Changing a minibinder against a fimbrial protein

The target was a fimbrial protein from Enterobacteriaceae.

Target sequence: MGQKVDLGKWASNYFTGTGFETTKTPFHIKVKDCPASVTTVAVLFDGARDQSDNSLLAINGGASGVAIKLYEHDRSTAVSLGKTSAKQTVTPGTSGGTGSADLEFYADYISTAATVTAGKADGTANFNMIYN

Starting binder: GATLAPKNDDVEVIEMEFDFRKNSLSLIYRRKGSSKERRATLRRNGDDAEVDIDDDDSPLFSVTKSKSSFAGKGSAQFGPFVFRPSDDDAFFNQ

This is the structural model for those sequences.
């Protein structure tokens, strides 16, 4: 079990059709010790894909009709799994080689079917750091 | 790539920190029932991977290696993030 991102508690009847989303939850990757030549960083997220919509992370377990959607820091631009995210600017440090960033993203549940059924709904994503 | 992850709920990860200079990912974590922040670090050096985990907590973590399909300017693969509901039962029946 890696870093947990708690997406909240939801009733199955919250989803009244396909494309309904829960509240967005932030998650972070902190970056430090960037050399001066590194001025932007981004993230490549990937993981198992939802069978009905390959742009979404699959859940694992018993729930059906729901998947996980990732968003950029703006809370509206979807993260493309398997592709580099939007770049975020590194904050220079007080000396060379001390640049830092706090990379914020969002996640929610999204319905992929008209009916969502109860059950476990864990999903996972791995990531690579991408830089200029 | 390489991953470093807790085996179970006895460890709560509170932060992920990537150190560009060291090419390392650190998990800042607490053990269940403790407020003490501890650190588990996976560092890559070429093909090598080093693991440094506080307080003899190594048995609480798993380390895996996998090849990233990524080509270009980037780190090894790290993770995972686990997205989950507040309770073990995600979408309860009404």
């Amino acid at each position: 079990m890696g870093q947990k991102v708690d997406l909240g508690k939801w009733a199955s009847n919250y989803f009244t059709g396909t494309g309904f989303e829960t509240t967005k939850t932030p998650f972070h990757i902190k970056v430090k010790d960037c050399p001066a030549s590194v001025t932007t960083v981004a993230v490549l997220f990937d993981g198992a894909r939802d069978q009905s919509d390959n742009s979404l992370l699959a859940i694992n377990g018993g729930a059906s009709g729901v998947a996980i959607k990732l968003y950029e820091h703006d809370r509206s631009t979807a993260v493309s799994l398997g592709k580099t995210s939007a770049k975020q600017t590194v904050t220079p440090g007080t000396s060379g080689g001390t640049g830092s960033a706090d990379l914020e993203f969002y996640a929610d549940y999204i319905s992929t079917a008209a009916t969502v059924t109860a059950g476990k709904a864990d999903g996972t994503a791995n990531f690579n750091m991408i830089y200029n | 790539g390489a991953t470093l992850a807790p085996k179970n709920d006895d460890v709560e990860v509170i932060e992920m920190e990537f150190d560009f200079r060291k090419n390392s990912l650190s998990l800042i974590y607490r053990r269940k029932g403790s407020s003490k922040e501890r650190r588990a670090t996976l560092r890559r050096n070429g093909d090598d991977a080093e693991v440094d985990i506080d307080d003899d907590d190594s048995p609480l973590f798993s380390v895996t290696k996998s090849k990233s399909s990524f080509a270009g300017k980037g780190s090894a693969q790290f993770g995972p993030f686990v997205f989950r509901p507040s309770d073990d039962d995600a979408f309860f029946n009404q």

All structures and binding effects here were computed, and none has been tested experimentally.

The first step was E17D+F18A+R21K+A76T. The binder's E17 and R21 formed salt bridges with the target's K32 and D33, F18 lay against its M129, and A76 grazed its F127. The variant's predicted grip was far looser than before, so the starting binder remained the parent sequence. No reliable pose emerged. Losing the ring at binder position 18 may have mattered, but no single change could be blamed.

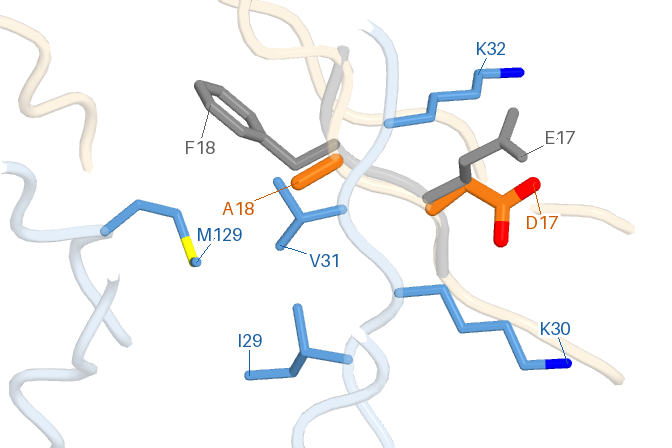
F18A and E17D near the target's K30, K32 and M129, with old side chains gray, new ones orange and target residues blue. In every panel, a dashed line is a polar contact in that particular model; only those that persist from model to model count as bonds in the text.

Next came F70Y+P80E+F81L+F91S. The binder's F70 touched the target's L44 and I130, and P80 its G2. F81 sat among the target's F27, I29, F45 and F127, and F91 among its W10, F15, V66 and Y109. Carrying these changes, the binder was expected to attach less firmly, and they were dropped. Y70 kept its contacts and E80 moved to the target's T124, but L81 lost I29 and F45, and S91 left its pocket. The smaller side chains probably left greasy surface uncovered.

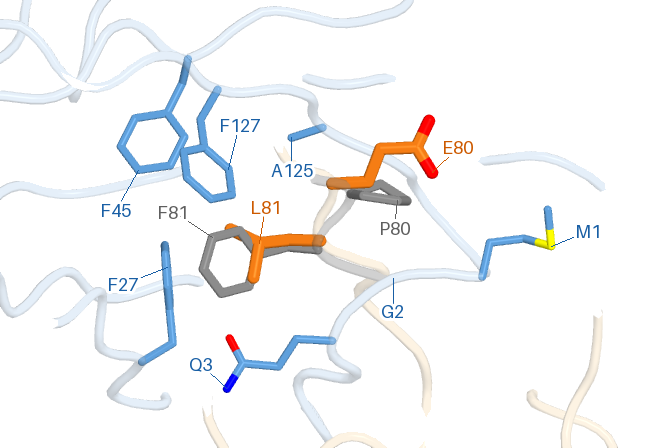
F81L and P80E beside the target's Q3, F27, F45 and F127.

In M16Q+F20M, the binder's M16 had rested on the target's Q3 and F127, and F20 on its C34, P35, V38 and Y131. The way I read the model, this was a gain for binding, and it became the parent sequence. Both new residues kept those contacts, and Q16 added a hydrogen bond to the target's Q3. An amide may suit that polar neighbor, though M20 could also have contributed.

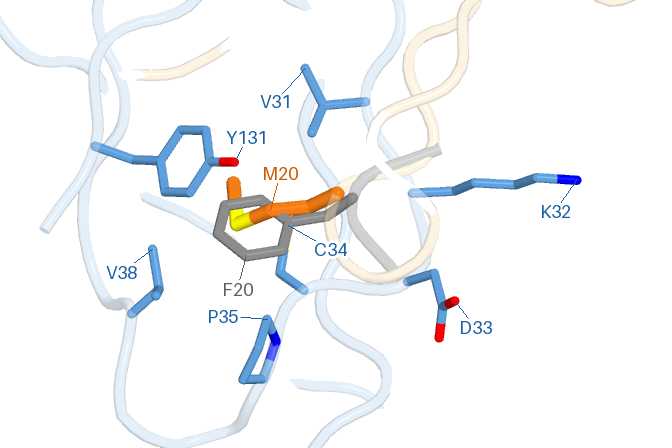
F20M beside the target's C34, P35, V38 and Y131.

D88A+F91M replaced the binder's D88, which had no lasting target contact, and F91, in the pocket around the target's W10 and Y109. The modeled grip was much looser, and the parent sequence stayed. The binder took a different pose, with neither new residue steadily touching the target. Like serine earlier, methionine did not hold the pocket, suggesting that it favors a broad ring.

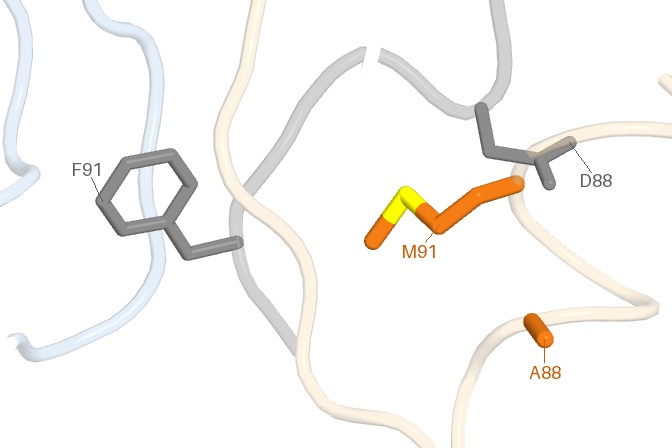
F91M and D88A, with the old binder overlaid on the new pose and no target residue near enough to draw.

The following step was R21N+N93M. The binder's R21 paired with the target's D33, touched P35 and hydrogen-bonded to the G97 backbone, while N93 skimmed its S12 and A118. With these changes, the binder was predicted to attach far less firmly, so neither was kept. M93 remained peripheral, and N21 held only the target's D33, without the salt bridge. Arginine's lost reach or charge may have contributed.

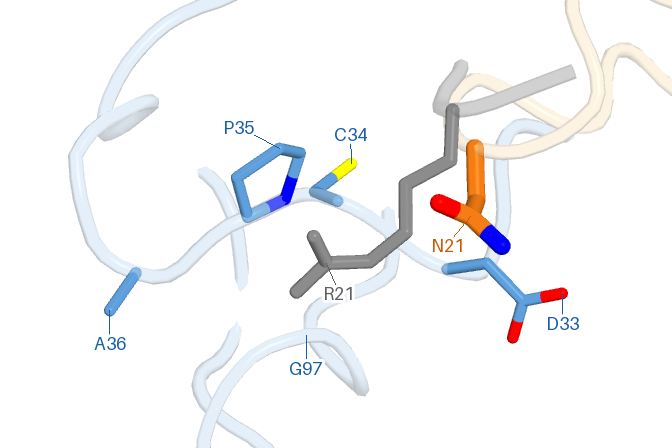
R21N near the target's D33, P35 and G97.

P6L+P85S changed two binder prolines, P6 against the target's M1 and P85 against its Y109 and A121. As I saw it, this was about neutral for predicted binding, and the parent sequence stood. L6 kept the same contacts, while S85 traded its packing for a hydrogen bond to the target's G8 backbone, perhaps an even exchange.

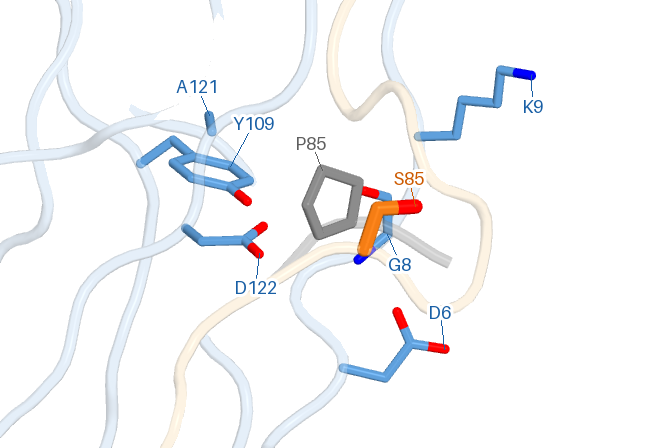
P85S near the target's G8, Y109 and A121.

D19Y+P85L changed that same P85 along with the binder's D19, which touched the target's K32 and sat near the like-charged D33. The computed grip was looser than before, and the pair was discarded. Y19 kept both neighbors without the repulsion, but L85 now touched the target's M1 instead of Y109 and A121. Unlike serine, leucine gained no hydrogen bond in return, which may explain part of the loss.

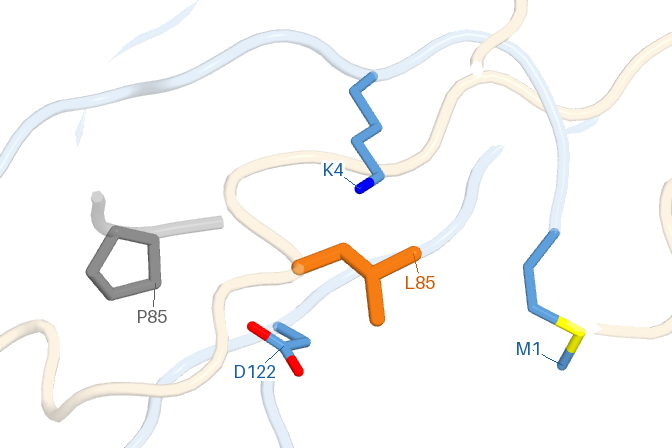
P85L near the target's M1, K4 and D122, with the old binder overlaid on the new pose.

Then came I14R+F18L. The binder's I14 bonded to the target's Q3 through its backbone, and F18 covered the target's M129 and Y131. Carrying this pair, the binder was expected to hold on much less firmly, leaving the parent sequence in place. The backbone bonds survived at both positions, but L18 missed the target's Y131. As with alanine, the missing ring was a plausible cause, though R14 could not be cleared.

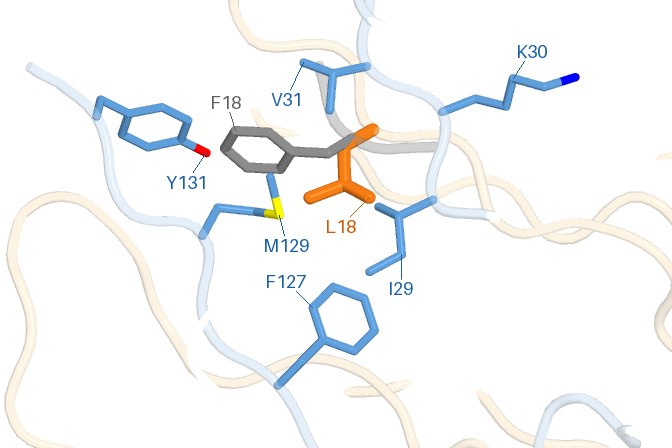
F18L beside the target's F127, M129 and Y131.

I14V+F81Y revisited the binder's I14, by the target's Q3, and F81, among its F27, I29, F45 and F127. To my eye, the model made this a non-event for binding, and it was not carried forward. V14 kept the backbone bond. Y81 lost the target's F45 but retained the other packing and hydrogen-bonded to its H28 backbone, so the site seemed to accommodate a similar ring bearing a hydroxyl.

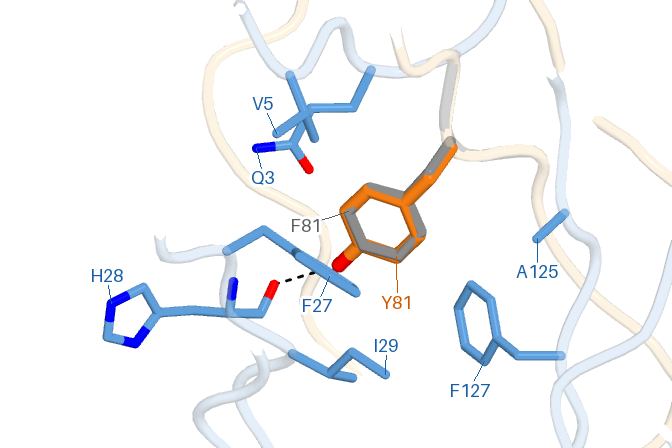
F81Y among the target's F27, H28, I29 and F127.

In V13I+F78W, the binder's V13 had touched the target's Q3, and F78 had packed against and backbone-bonded to its F127. The variant's predicted grip was tighter, making it the new parent sequence. I13 additionally reached the target's G2, while W78 kept the same contacts. Slightly fuller packing may have helped, but the two changes were not tested separately.

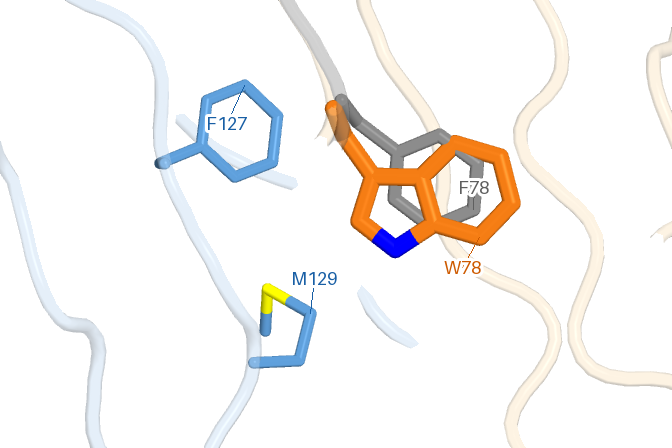
F78W beside the target's F127 and M129.

P80L+F81N came next. The binder's P80 lay on the target's G2 and T124, and F81 filled the pocket around its F27 and F127. With both changes, the binder was computed to attach far less firmly, and they were set aside. L80 packed along the target's T124 to N126, but N81 kept only its backbone bond to A125. A small polar amide was probably a poor filler for this hydrophobic space.

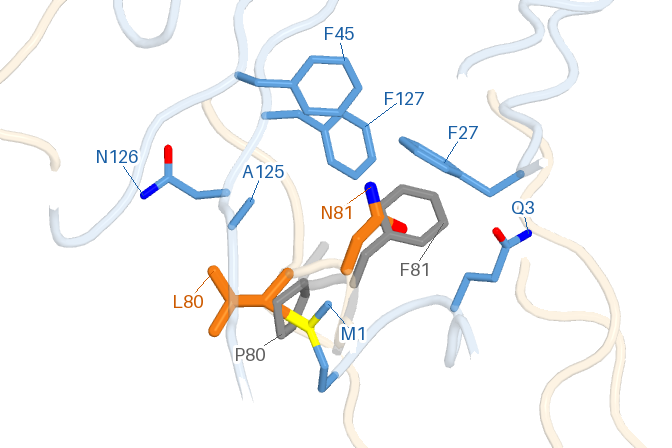
F81N and P80L near the target's F27, F45, A125 and F127.

M20F+A90R restored the binder's original residue where M20 touched the target's C34, P35, V38 and Y131, and replaced A90, beside its G119 and K120. I read this as a predicted loss for binding, so the parent sequence held. F20 missed the target's P35, and R90 kept the old contacts. Flexible methionine may have fitted better, or arginine may have been unwelcome beside the target's positive K120.

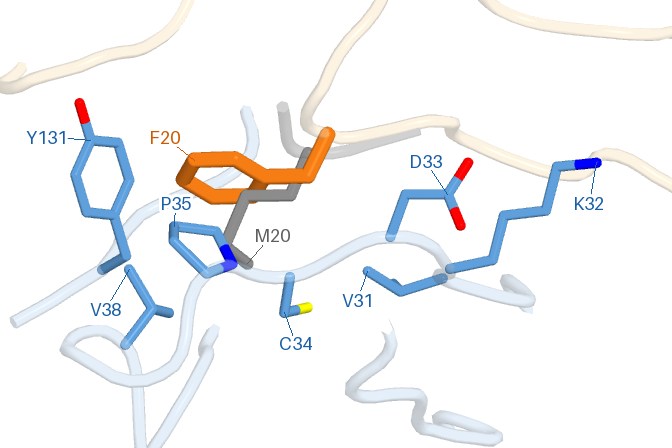
M20F beside the target's C34, P35, V38 and Y131.

With E15P+F81H, the binder gave up E15, salt-bridged to the target's K30, and the phenyl ring in the F27 pocket. The modeled grip was far looser, and neither change was retained. P15 scarcely touched the target, and H81 lost its V5 and F45. Since tyrosine had been tolerated without that F45 contact, likelier causes were histidine's smaller, more polar ring, the lost salt bridge, or proline disturbing a strand.

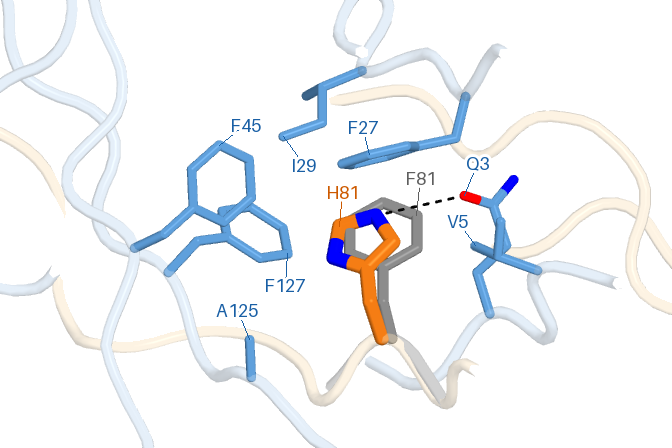
F81H among the target's V5, F27, I29, F45 and F127.

F18T+F83V replaced the binder's F18, over the target's M129 and Y131, and F83, nestled among its V5, L7, F27, L57, I68, L70 and A107. Carrying these, the binder was predicted to attach much less firmly, and the parent sequence was unchanged. The model gave no trustworthy pose. Both new side chains were short, and probably could not fill the space the rings had occupied.

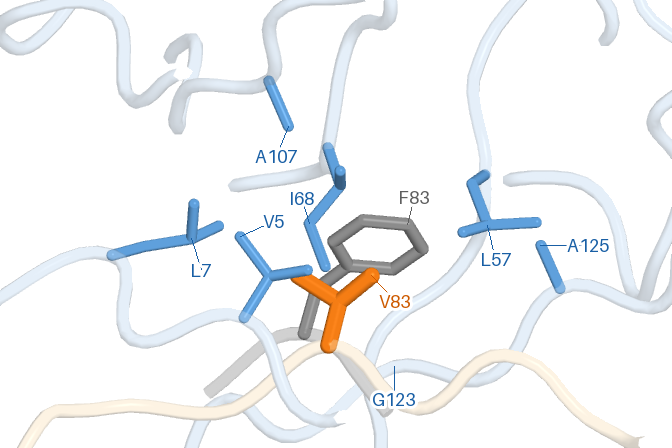
F83V near the target's V5, L7, L57, I68 and A107.

Another step was D19K+R39D+W78F+P80H. The binder's D19 and R39 each sat near a like charge, the target's D33 and K32 respectively, while W78 touched its F127 and P80 its G2 and T124. My reading was a gain for predicted binding, and this became the parent sequence. K19 and D39 made little or no contact, F78 spread across the target's N126 to N128, and H80 touched N126. The binder's G79 also bonded to the target's F127 backbone. Reduced repulsion and better strand pairing may both have helped, even as the binder's R21 lost its salt bridge.

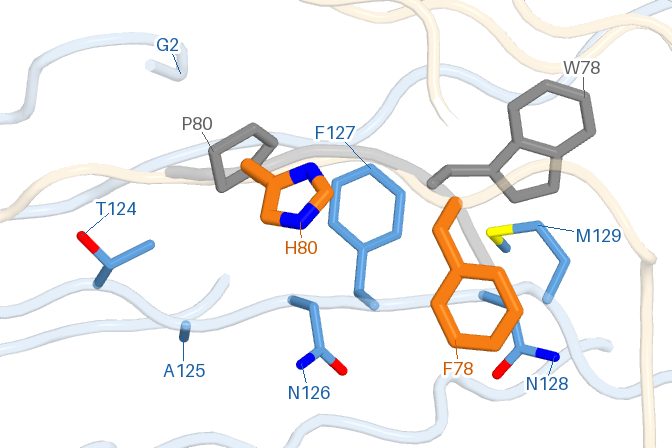
P80H and W78F along the target's T124 to M129.

G74A+F83H changed the binder's G74, which brushed the target's N128 to I130, and F83, in the pocket around its L7 and I68. The variant's expected grip was much looser, and it was not kept. No dependable pose was found. Histidine may have been too polar for the pocket, though losing glycine's flexibility could also have mattered.

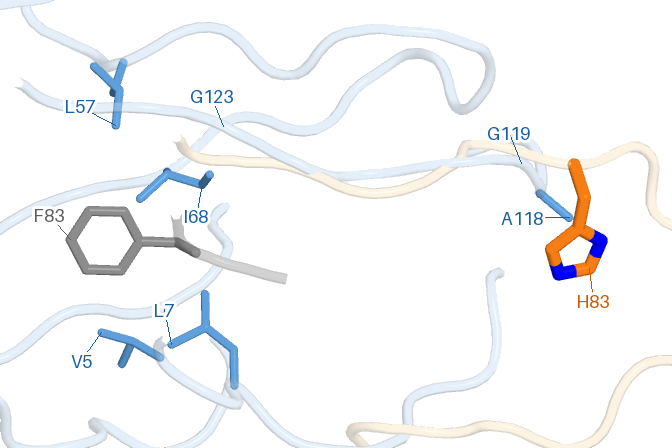
F83H near the target's V5, L7, L57 and I68, with the variant overlaid on the earlier pose.

The best design combined V13I+M16Q+D19K+F20M+R39D+P80H, with position 78 back at phenylalanine. It was predicted to bind far better than the start, with a confidently modeled interface.

Final binder: GATLAPKNDDVEIIEQEFKMRKNSLSLIYRRKGSSKERDATLRRNGDDAEVDIDDDDSPLFSVTKSKSSFAGKGSAQFGHFVFRPSDDDAFFNQ

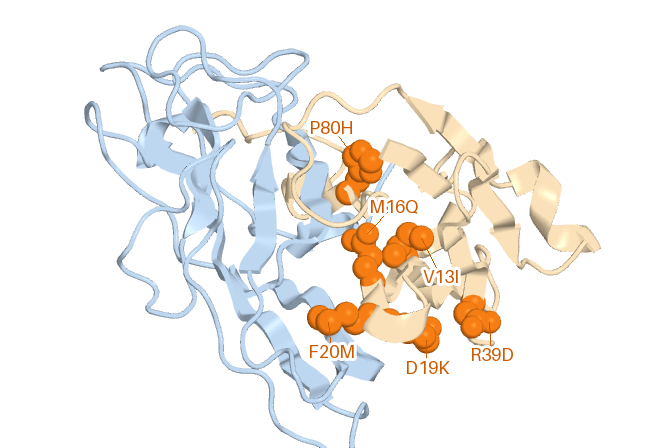
The final complex, with the target pale blue, the binder pale orange and side chains that differ from the start as orange spheres.

The predictions favored a binder strand around positions 79 to 84, backbone-bonded to the target's Q3 to L7 on one side and G123 to F127 on the other. They favored large hydrophobic rings at binder positions 81 and 83, and at 91 in the target's W10 pocket, with tyrosine tolerated at 81. Along a second strand, paired with the target's K30 and K32, they favored acidic binder residues at 15 and 17, glutamine at 16 and phenylalanine at 18, followed by methionine at 20 and arginine at 21.

Because changes always came in groups, these preferences remain inferences. The predictions argued most consistently against replacing the binder's F18, F81, F83 or F91 with smaller side chains, especially polar ones, and more tentatively against proline at binder position 15 or like charges beside the target's K32 and D33.